User: How can a nanobody grip a site where charged side chains, which favor water, lie among oily prolines and an aromatic ring? The target is an IS200/IS605 family transposase from Chloroflexota.

Target sequence: MPYYELYYHLVWSTKHRAPLLTAVIEPIIYQYMRHKAHSLEAIIHALNGIEDHVHMVVTIPPKLAVAKFIGQVKGVASTRFNKEHKEHPPFFWQTEYSAFSFDKKRLPYVIAYVNRQKEHHAQHELIPLLEKDGTEDQQQTIHEPMGIYLPNYDQWFKEMQAT

Starting nanobody: QVQLVETGGGLVQAGGSLRLSCAASGRTDGLVYMAWFRQAPGTEREFVALISVGGATAYADSVKGRFVISRDNDKNMAYLQMNSLKSEDTAIYYCGALVKKNDDYDDEDNYEDYWGQGTQVTVSS

Here is the predicted structure of the unmutated complex.
């Protein structure tokens, strides 16, 4: 087996950002995603989210394309949920996703951010770069001042170091 | 093809109520759910409420307790009762529908979104 230290932060949303990942539904969807990810030989370092999107911190074997991993994990989860849980609203994902790679030094900080996802959204302590889900277009261009885009950049780095 | 037509928009004072209606016509035999979305100028279209053909509902947090979605199975109609309206509810409201094209369960491409033209809701303070 080749040696690799590859870490991805993946984000994707429910279709139309509908709040489908309720406290009841979330554990079911997460179980299906974890099971499929393990069958693909991926290592999940963190998995969390709020009602309209998920974050996954993961190591994916280099032989598997990131897009294929994401497609299979998302697809199995929604298909199985819709087949087995018809008492709930139909569950669908948005097609797009975001994938960011990062080095091992940042792993504990990214895990900490993801594990506190519900707190971050409740307290409006979001890091915009880490919240992108791949649906952004040219109308959301970033030639605006970075202060609007990353208002607490220094604080974010301090939090990453402290964890 | 599915066509969606919204009605019931208008001007209302803060604290007031409106009821939006959406009629679906055409090939509706594969209808999965009907939903309401809204878009204010300079913002992205955001989810408001959803109702499946089986009656299951979901709401955005910003409207829970104030808006009620319902449907009429016989007429392929969805309704959005909007109560306790606030100025931030001002937007164009769009009806949406998700329709399954056939019973082939293997493809995500087996579902298609349809949108209405929208109806303006304006909440004055």
């Amino acid at each position: 087996m080749p040696y690799y230290e590859l870490y991805y932060h993946l984000v994707w949303s429910t279709k139309h950002r509908a709040p489908l990942l309720t406290a009841v539904i979330e554990p079911i969807i997460y179980q299906y995603m974890r099971h499929k990810a393990h069958s693909l030989e991926a290592i999940i370092h963190a998995l969390n989210g709020i009602e309209d999107h998920v974050h996954m911190v993961v190591t994916i074997p280099p032989k598997l394309a990131v897009a294929k991993f994401i497609g299979q994990v998302k697809g199995v989860a929604s298909t199985r949920f819709n087949k087995e849980h018809k008492e709930h609203p139909p569950f669908f994902w948005q097609t797009e996703y975001s994938a960011f790679s990062f080095d091992k030094k940042r792993l504990p900080y990214v895990i900490a951010y993801v594990n506190r996802q519900k707190e971050h959204h409740a307290q409006h302590e979001l890091i915009p770069l880490l919240e992108k889900d791949g649906t952004e277009d040219q109308q959301q261009t970033i030639h605006e001042p970075m202060g609007i885009y990353l208002p607490n950049y220094d604080q974010w780095f301090k939090e990453m170091q402290a964890t | 093809q599915v066509q969606l037509v919204e009605t019931g928009g208008g001007l209302v004072q803060a604290g007031g109520s409106l009821r939006l209606s959406c009629a679906a016509s055409g090939r509706t035999d594969g209808l999965v759910y009907m939903a309401w979305f809204r878009q204010a100028p300079g913002t992205e279209r955001e989810f408001v409420a959803l109702i499946s053909v089986g009656g299951a509902t979901a709401y955005a947090d910003s409207v829970k307790g104030r808006f009620v979605i319902s449907r009429d199975n016989d007429k392929n109609m969805a309704y959005l009762q909007m109560n306790s309206l606030k100025s931030e509810d001002t937007a164009i409201y769009y009806c949406g529908a998700l329709v399954k094209k056939n019973d082939d369960y293997d493809d995500e491409d087996n579902y298609e979104d349809y949108w209405g033209q929208g109806t303006q809701v304006t909440v004055s303070s």

Model: It has to balance shape against charge. All structures and binding outcomes here are computed, not measured. Numbering is sequential along each chain, without an antibody scheme. Each step makes substitutions in the template, the best binder so far, and is compared with it.

User: Binder Leu98, in CDR3, packs against target Lys15 and Phe92. Would binding be better or worse after L98T?

Model: Worse, by prediction. No reliable pose emerges. The shorter, more polar threonine probably covers Phe92 less well.

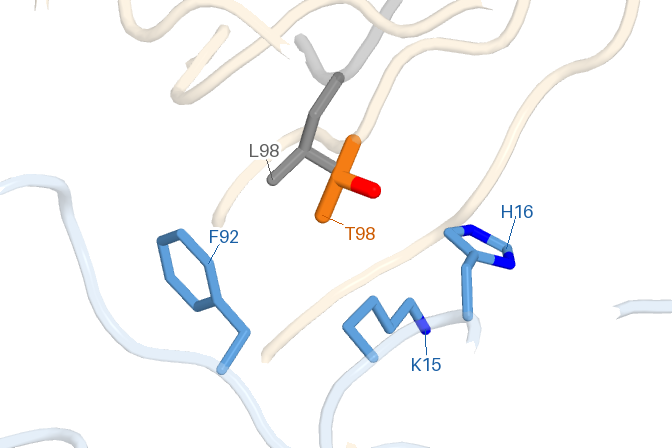
L98T beside target Lys15, His16 and Phe92, with the old side chain gray, the new one orange and target residues blue. These views use one predicted model apiece and draw its polar contacts as dashes; the text follows the consensus of the predictions, so the two can differ.

User: CDR3's Asp113 forms a salt bridge with target Lys15 and a hydrogen bond with His16. If we introduce D113F with L98I, should we expect improvement?

Model: No, expect a decline, with placement uncertain. Phenylalanine can make neither polar interaction, though either substitution could be responsible.

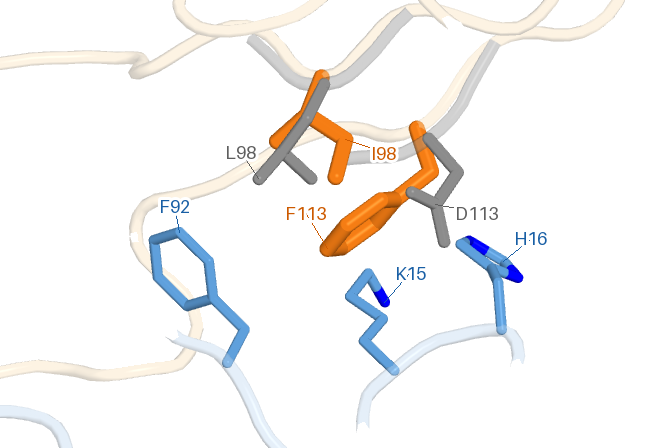
D113F and L98I overlaid on the template pose, near target Lys15, His16 and Phe92.

User: In CDR2, Ser52 rests on target Pro90, and Ala56 on His88 and Pro89. Does S52L with A56L strengthen binding?

Model: No, predicted binding weakens. The pose is unresolved, but two leucines may crowd this target loop.

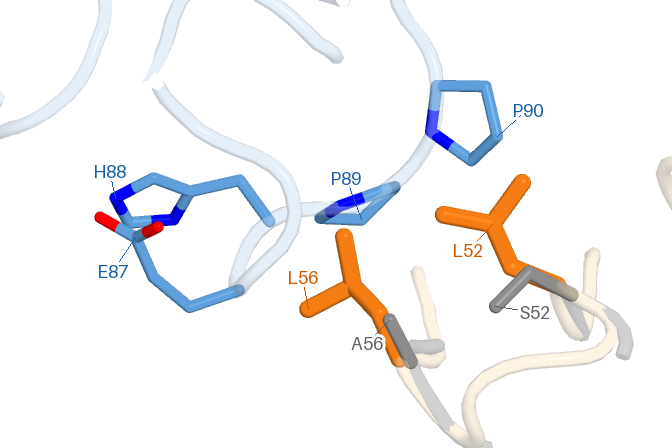
S52L and A56L overlaid on the template pose, near target His88, Pro89 and Pro90.

User: CDR1's Tyr33 grazes target Lys15, His16 and Phe92, while CDR2's Leu50 grazes Pro89. Does Y33H with L50W make a weaker binder?

Model: Yes, a weaker one is predicted, with no dependable pose. Tryptophan may be too bulky, but histidine's effect cannot be separated out.

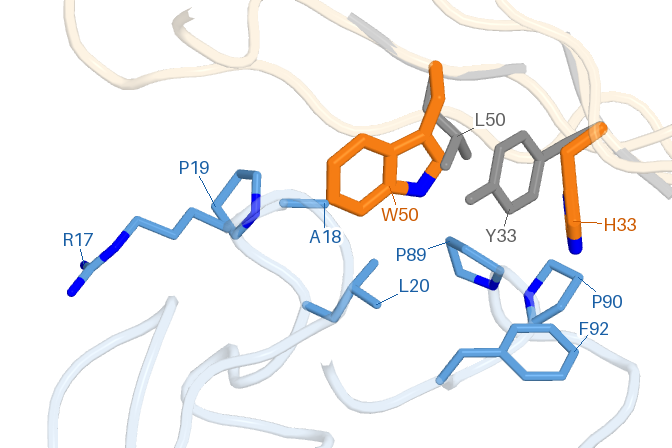
Y33H and L50W overlaid on the template pose, near target Pro19, Leu20, Pro89 and Phe92.

User: CDR1's Val32 packs against target Pro90 and Phe92. Does V32M with L98S compromise binding?

Model: Yes, the prediction says so, and leaves the contacts uncertain. Both substitutions alter the cover over Phe92, and serine probably shares threonine's shortcoming.

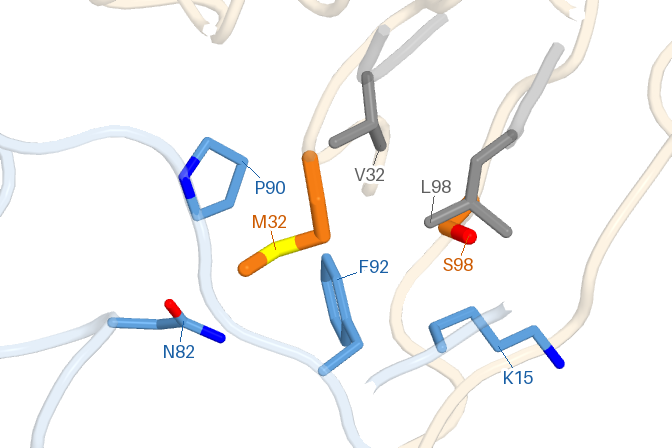
V32M and L98S beside target Lys15, Pro90 and Phe92.

User: Would Y33F with D113I, at those same contacts with target Lys15 and His16, tighten or loosen the grip?

Model: Loosen it, computationally, with no settled pose. Losing aspartate's charge seems more consequential than losing tyrosine's hydroxyl, but neither is isolated.

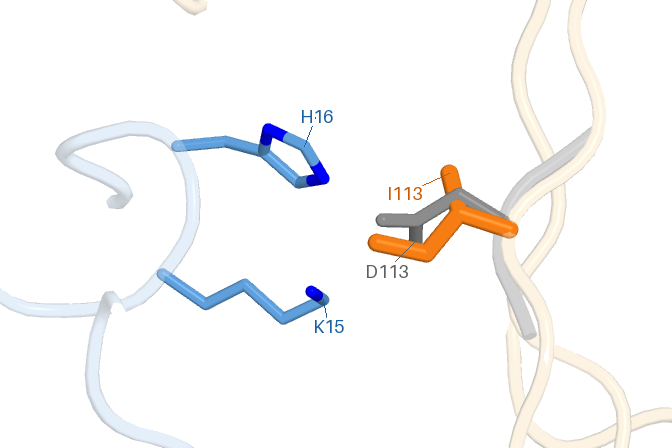
D113I overlaid on the template pose, near target Lys15 and His16.

User: Is binding better or worse with L98I alone, where leucine meets target Lys15 and Phe92?

Model: Worse, apparently, and the modelled pose is unreliable. Isoleucine is similarly oily but branches nearer the backbone, so shape seems to matter here.

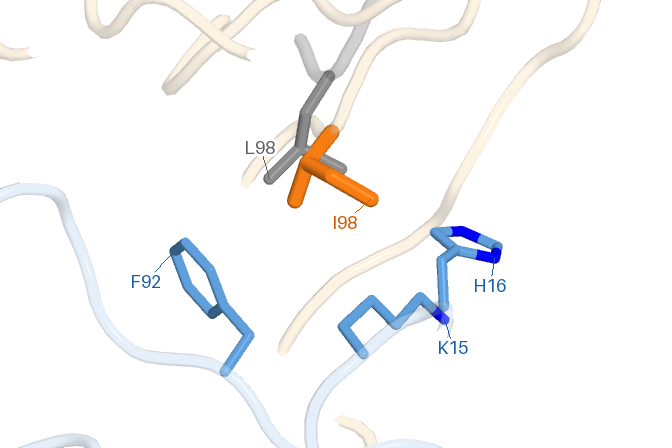
L98I beside target Lys15, His16 and Phe92.

User: CDR3's Tyr111 lies against target Phe92. Should we expect improvement from Y111F with D113S?

Model: No, expect a decline. The contacts are uncertain. Phenylalanine keeps the ring, whereas serine cannot form aspartate's salt bridge, a plausible cause.

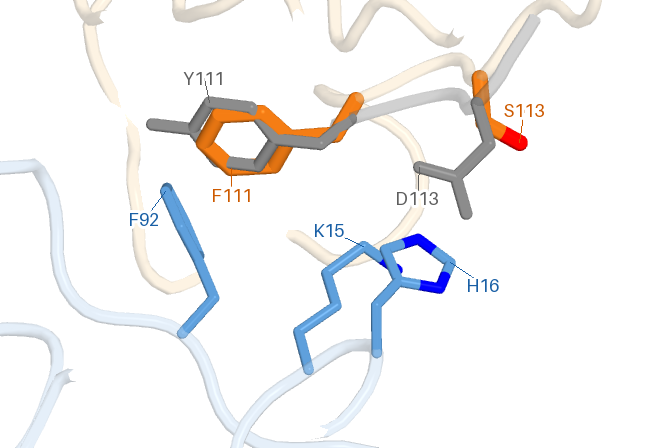
Y111F and D113S overlaid on the template pose, near target Lys15, His16 and Phe92.

User: CDR2's Tyr59 brushes target Pro19. Does Y59F with D113N bring stronger binding?

Model: No, modelled binding weakens, without a trustworthy pose. Asparagine resembles aspartate but is neutral, suggesting that charge matters, although Y59F may contribute.

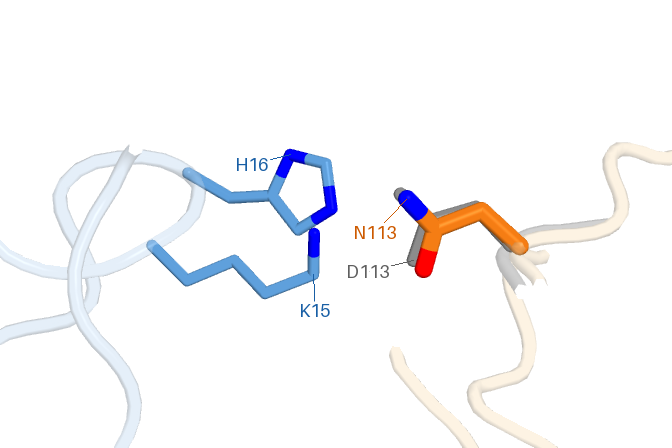
D113N overlaid on the template pose, near target Lys15 and His16.

User: Leu50 only skims target Pro89, and CDR3's Glu108 has no steady contact. Does L50M with E108P weaken the binder?

Model: It is predicted to be far stronger, in fact, and becomes the template. Met50 lightly touches target Leu20, Pro89 and Pro90, while Pro108 makes no steady contact. These contacts hardly explain the gain. Flexible methionine may fit better, or proline may stiffen CDR3.

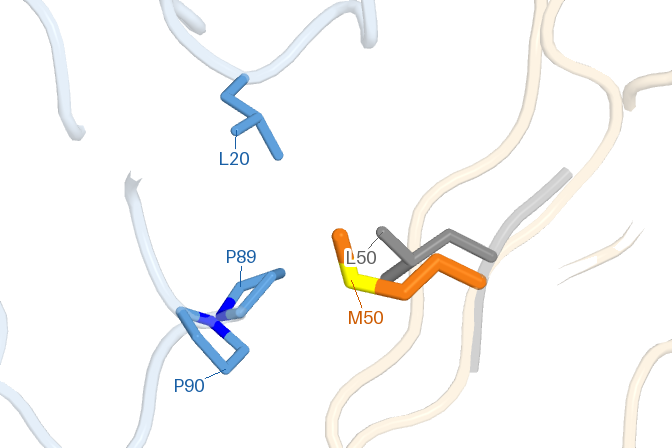
L50M beside target Leu20, Pro89 and Pro90.

User: Ala56 sits on target His88 and Pro89, and its CDR2 neighbor Ala58 grazes Leu20 and Pro89. Does A56Y with A58F compromise binding?

Model: Yes, severely in the prediction, which finds no convincing pose. Two aromatic rings probably exceed the available space.

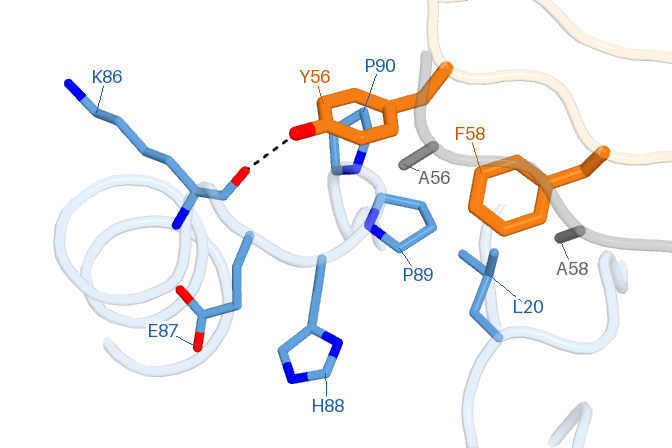
A56Y and A58F beside target Leu20, His88, Pro89 and Pro90.

User: Would A56R with D113N, changing the contacts with both the target's His88 loop and its Lys15, tighten or loosen the grip?

Model: Loosen it greatly, by prediction, leaving the placement unclear. Arginine may crowd the loop while asparagine forfeits the salt bridge.

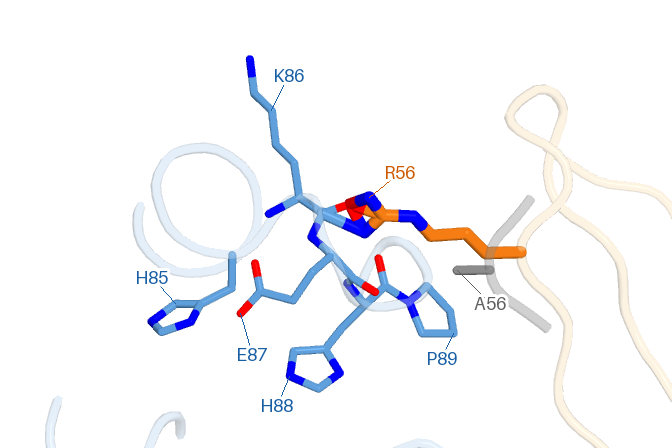
A56R beside target Lys86, Glu87, His88 and Pro89.

User: CDR3's Tyr105 brushes Thr79 on a target helix. Is binding better or worse after Y105D?

Model: Better, as computed, so the template gains Y105D. Asp105 lightly touches Thr79 and Lys83. A negative charge near that lysine plausibly helps, even without a salt bridge of its own.

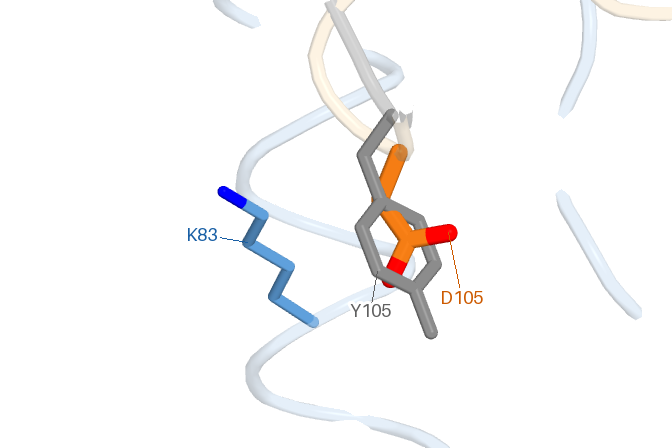
Y105D beside target Lys83.

User: Tyr111 still packs against target Phe92. Should we expect Y111L to improve things?

Model: No, expect a steep decline. Leu111 keeps that contact, but binder Asp106 loses its salt bridge with target Lys83. Leucine may shift CDR3.

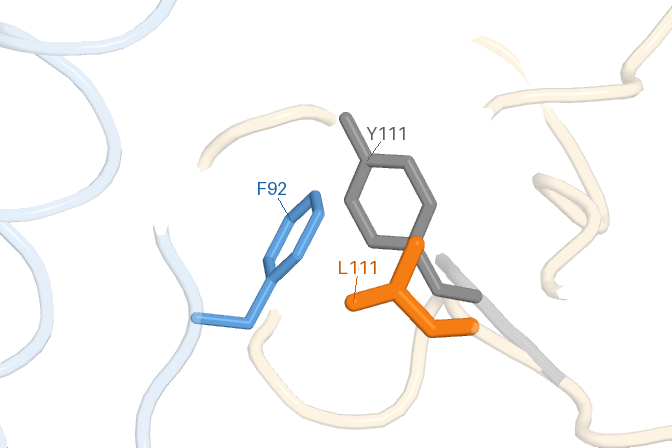
Y111L beside target Phe92.

User: Does A58V with Y111N, at the light contact with target Leu20 and Pro89 and the packing on Phe92, strengthen binding?

Model: Yes, stronger binding is predicted, and both enter the template. Val58 packs against target Pro19, Leu20 and Pro89, and Asn111 against Phe92, so a ring is not essential at 111. Binder Leu98 gains packing on target Lys15, and Pro108 on Gly75 and Thr79. Meanwhile, binder Tyr33, Met50 and Ala56 ease off Phe92, Pro89 and His88, respectively. Valine may fill a small hollow, but the credit cannot be divided.

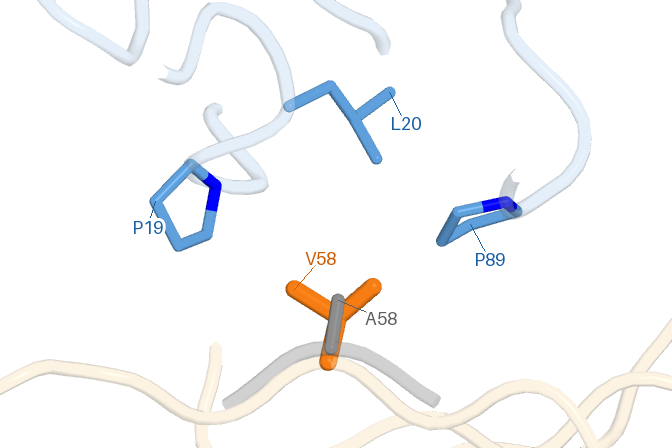
A58V beside target Pro19, Leu20 and Pro89.

User: Ser52 rests on target Pro90, and CDR3's Asp106 pairs with Lys83. Does S52G with D106E make a weaker binder?

Model: Not weaker, just about equivalent in the prediction, so the template stays. Glu106 keeps the salt bridge. Gly52 only grazes Pro90, but binder Tyr33 now packs there, and Met50 on both Pro89 and Pro90, perhaps compensating.

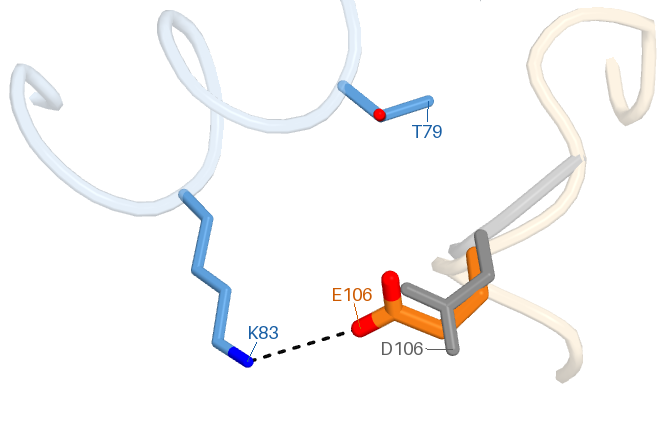
D106E beside target Thr79 and Lys83.

User: Asp113 still engages target Lys15 and His16. Does D113W alone compromise binding?

Model: Yes, heavily, as modelled, with no credible pose. Tryptophan adds bulk and removes charge. Every replacement tried here is neutral and accompanies a predicted decline, suggesting that the carboxylate matters.

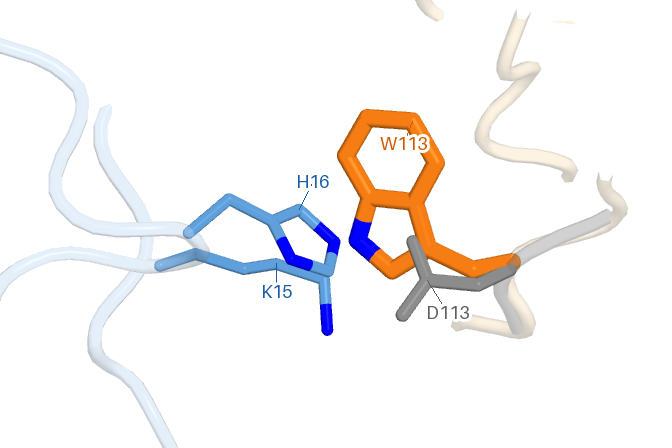
D113W overlaid on the template pose, near target Lys15 and His16.

User: Asp105 skims target Thr79 and Lys83, while Pro108 packs against Gly75 and Thr79. Would D105W with P108H tighten or loosen the grip?

Model: Loosen it considerably, by prediction. Trp105 brushes Thr79 and Phe92, and His108 packs only on Gly75. Binder Asn111 gains a hydrogen bond to target Lys15, which seemingly cannot offset the lost charge and proline.

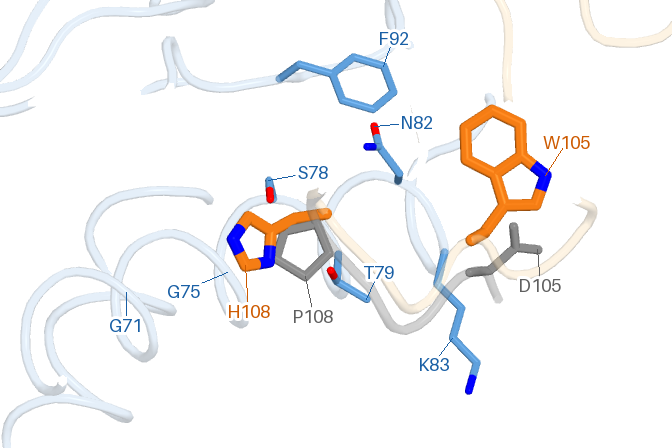
D105W and P108H beside target Gly75, Thr79, Lys83 and Phe92.

User: Which design is best overall?

Model: The one carrying L50M, A58V, Y105D, E108P and Y111N. It is predicted to bind far better than the start, with a confidently modelled interface.

Final nanobody: QVQLVETGGGLVQAGGSLRLSCAASGRTDGLVYMAWFRQAPGTEREFVAMISVGGATVYADSVKGRFVISRDNDKNMAYLQMNSLKSEDTAIYYCGALVKKNDDDDDPDNNEDYWGQGTQVTVSS

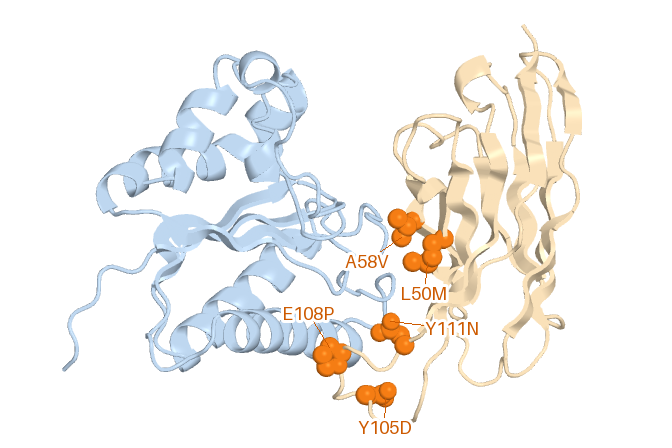
The final complex, with the target pale blue, the binder pale orange and changed side chains as orange spheres.

User: What does this target want from a binder?

Model: The predictions favor acidic partners for its lysines: Asp113 for target Lys15 and His16, and aspartate or glutamate at 106 for Lys83, with Asp105 nearby. They favor closely fitting nonpolar side chains elsewhere: Leu98 and Val32 on target Phe92, Val58 among Pro19, Leu20 and Pro89, and a small residue at 56. Met50, Pro108 and Asn111 belong to favored pairs, although their individual effects are unknown. Framework Phe37 and Trp115 pack against target His16, and Phe47 against Ala18 and Pro19, but none of these is varied.

The predictions argue against neutral residues at 113, reshaping or shortening Leu98, leucine at 111, bulky additions to CDR2, and the pairing of Trp105 with His108.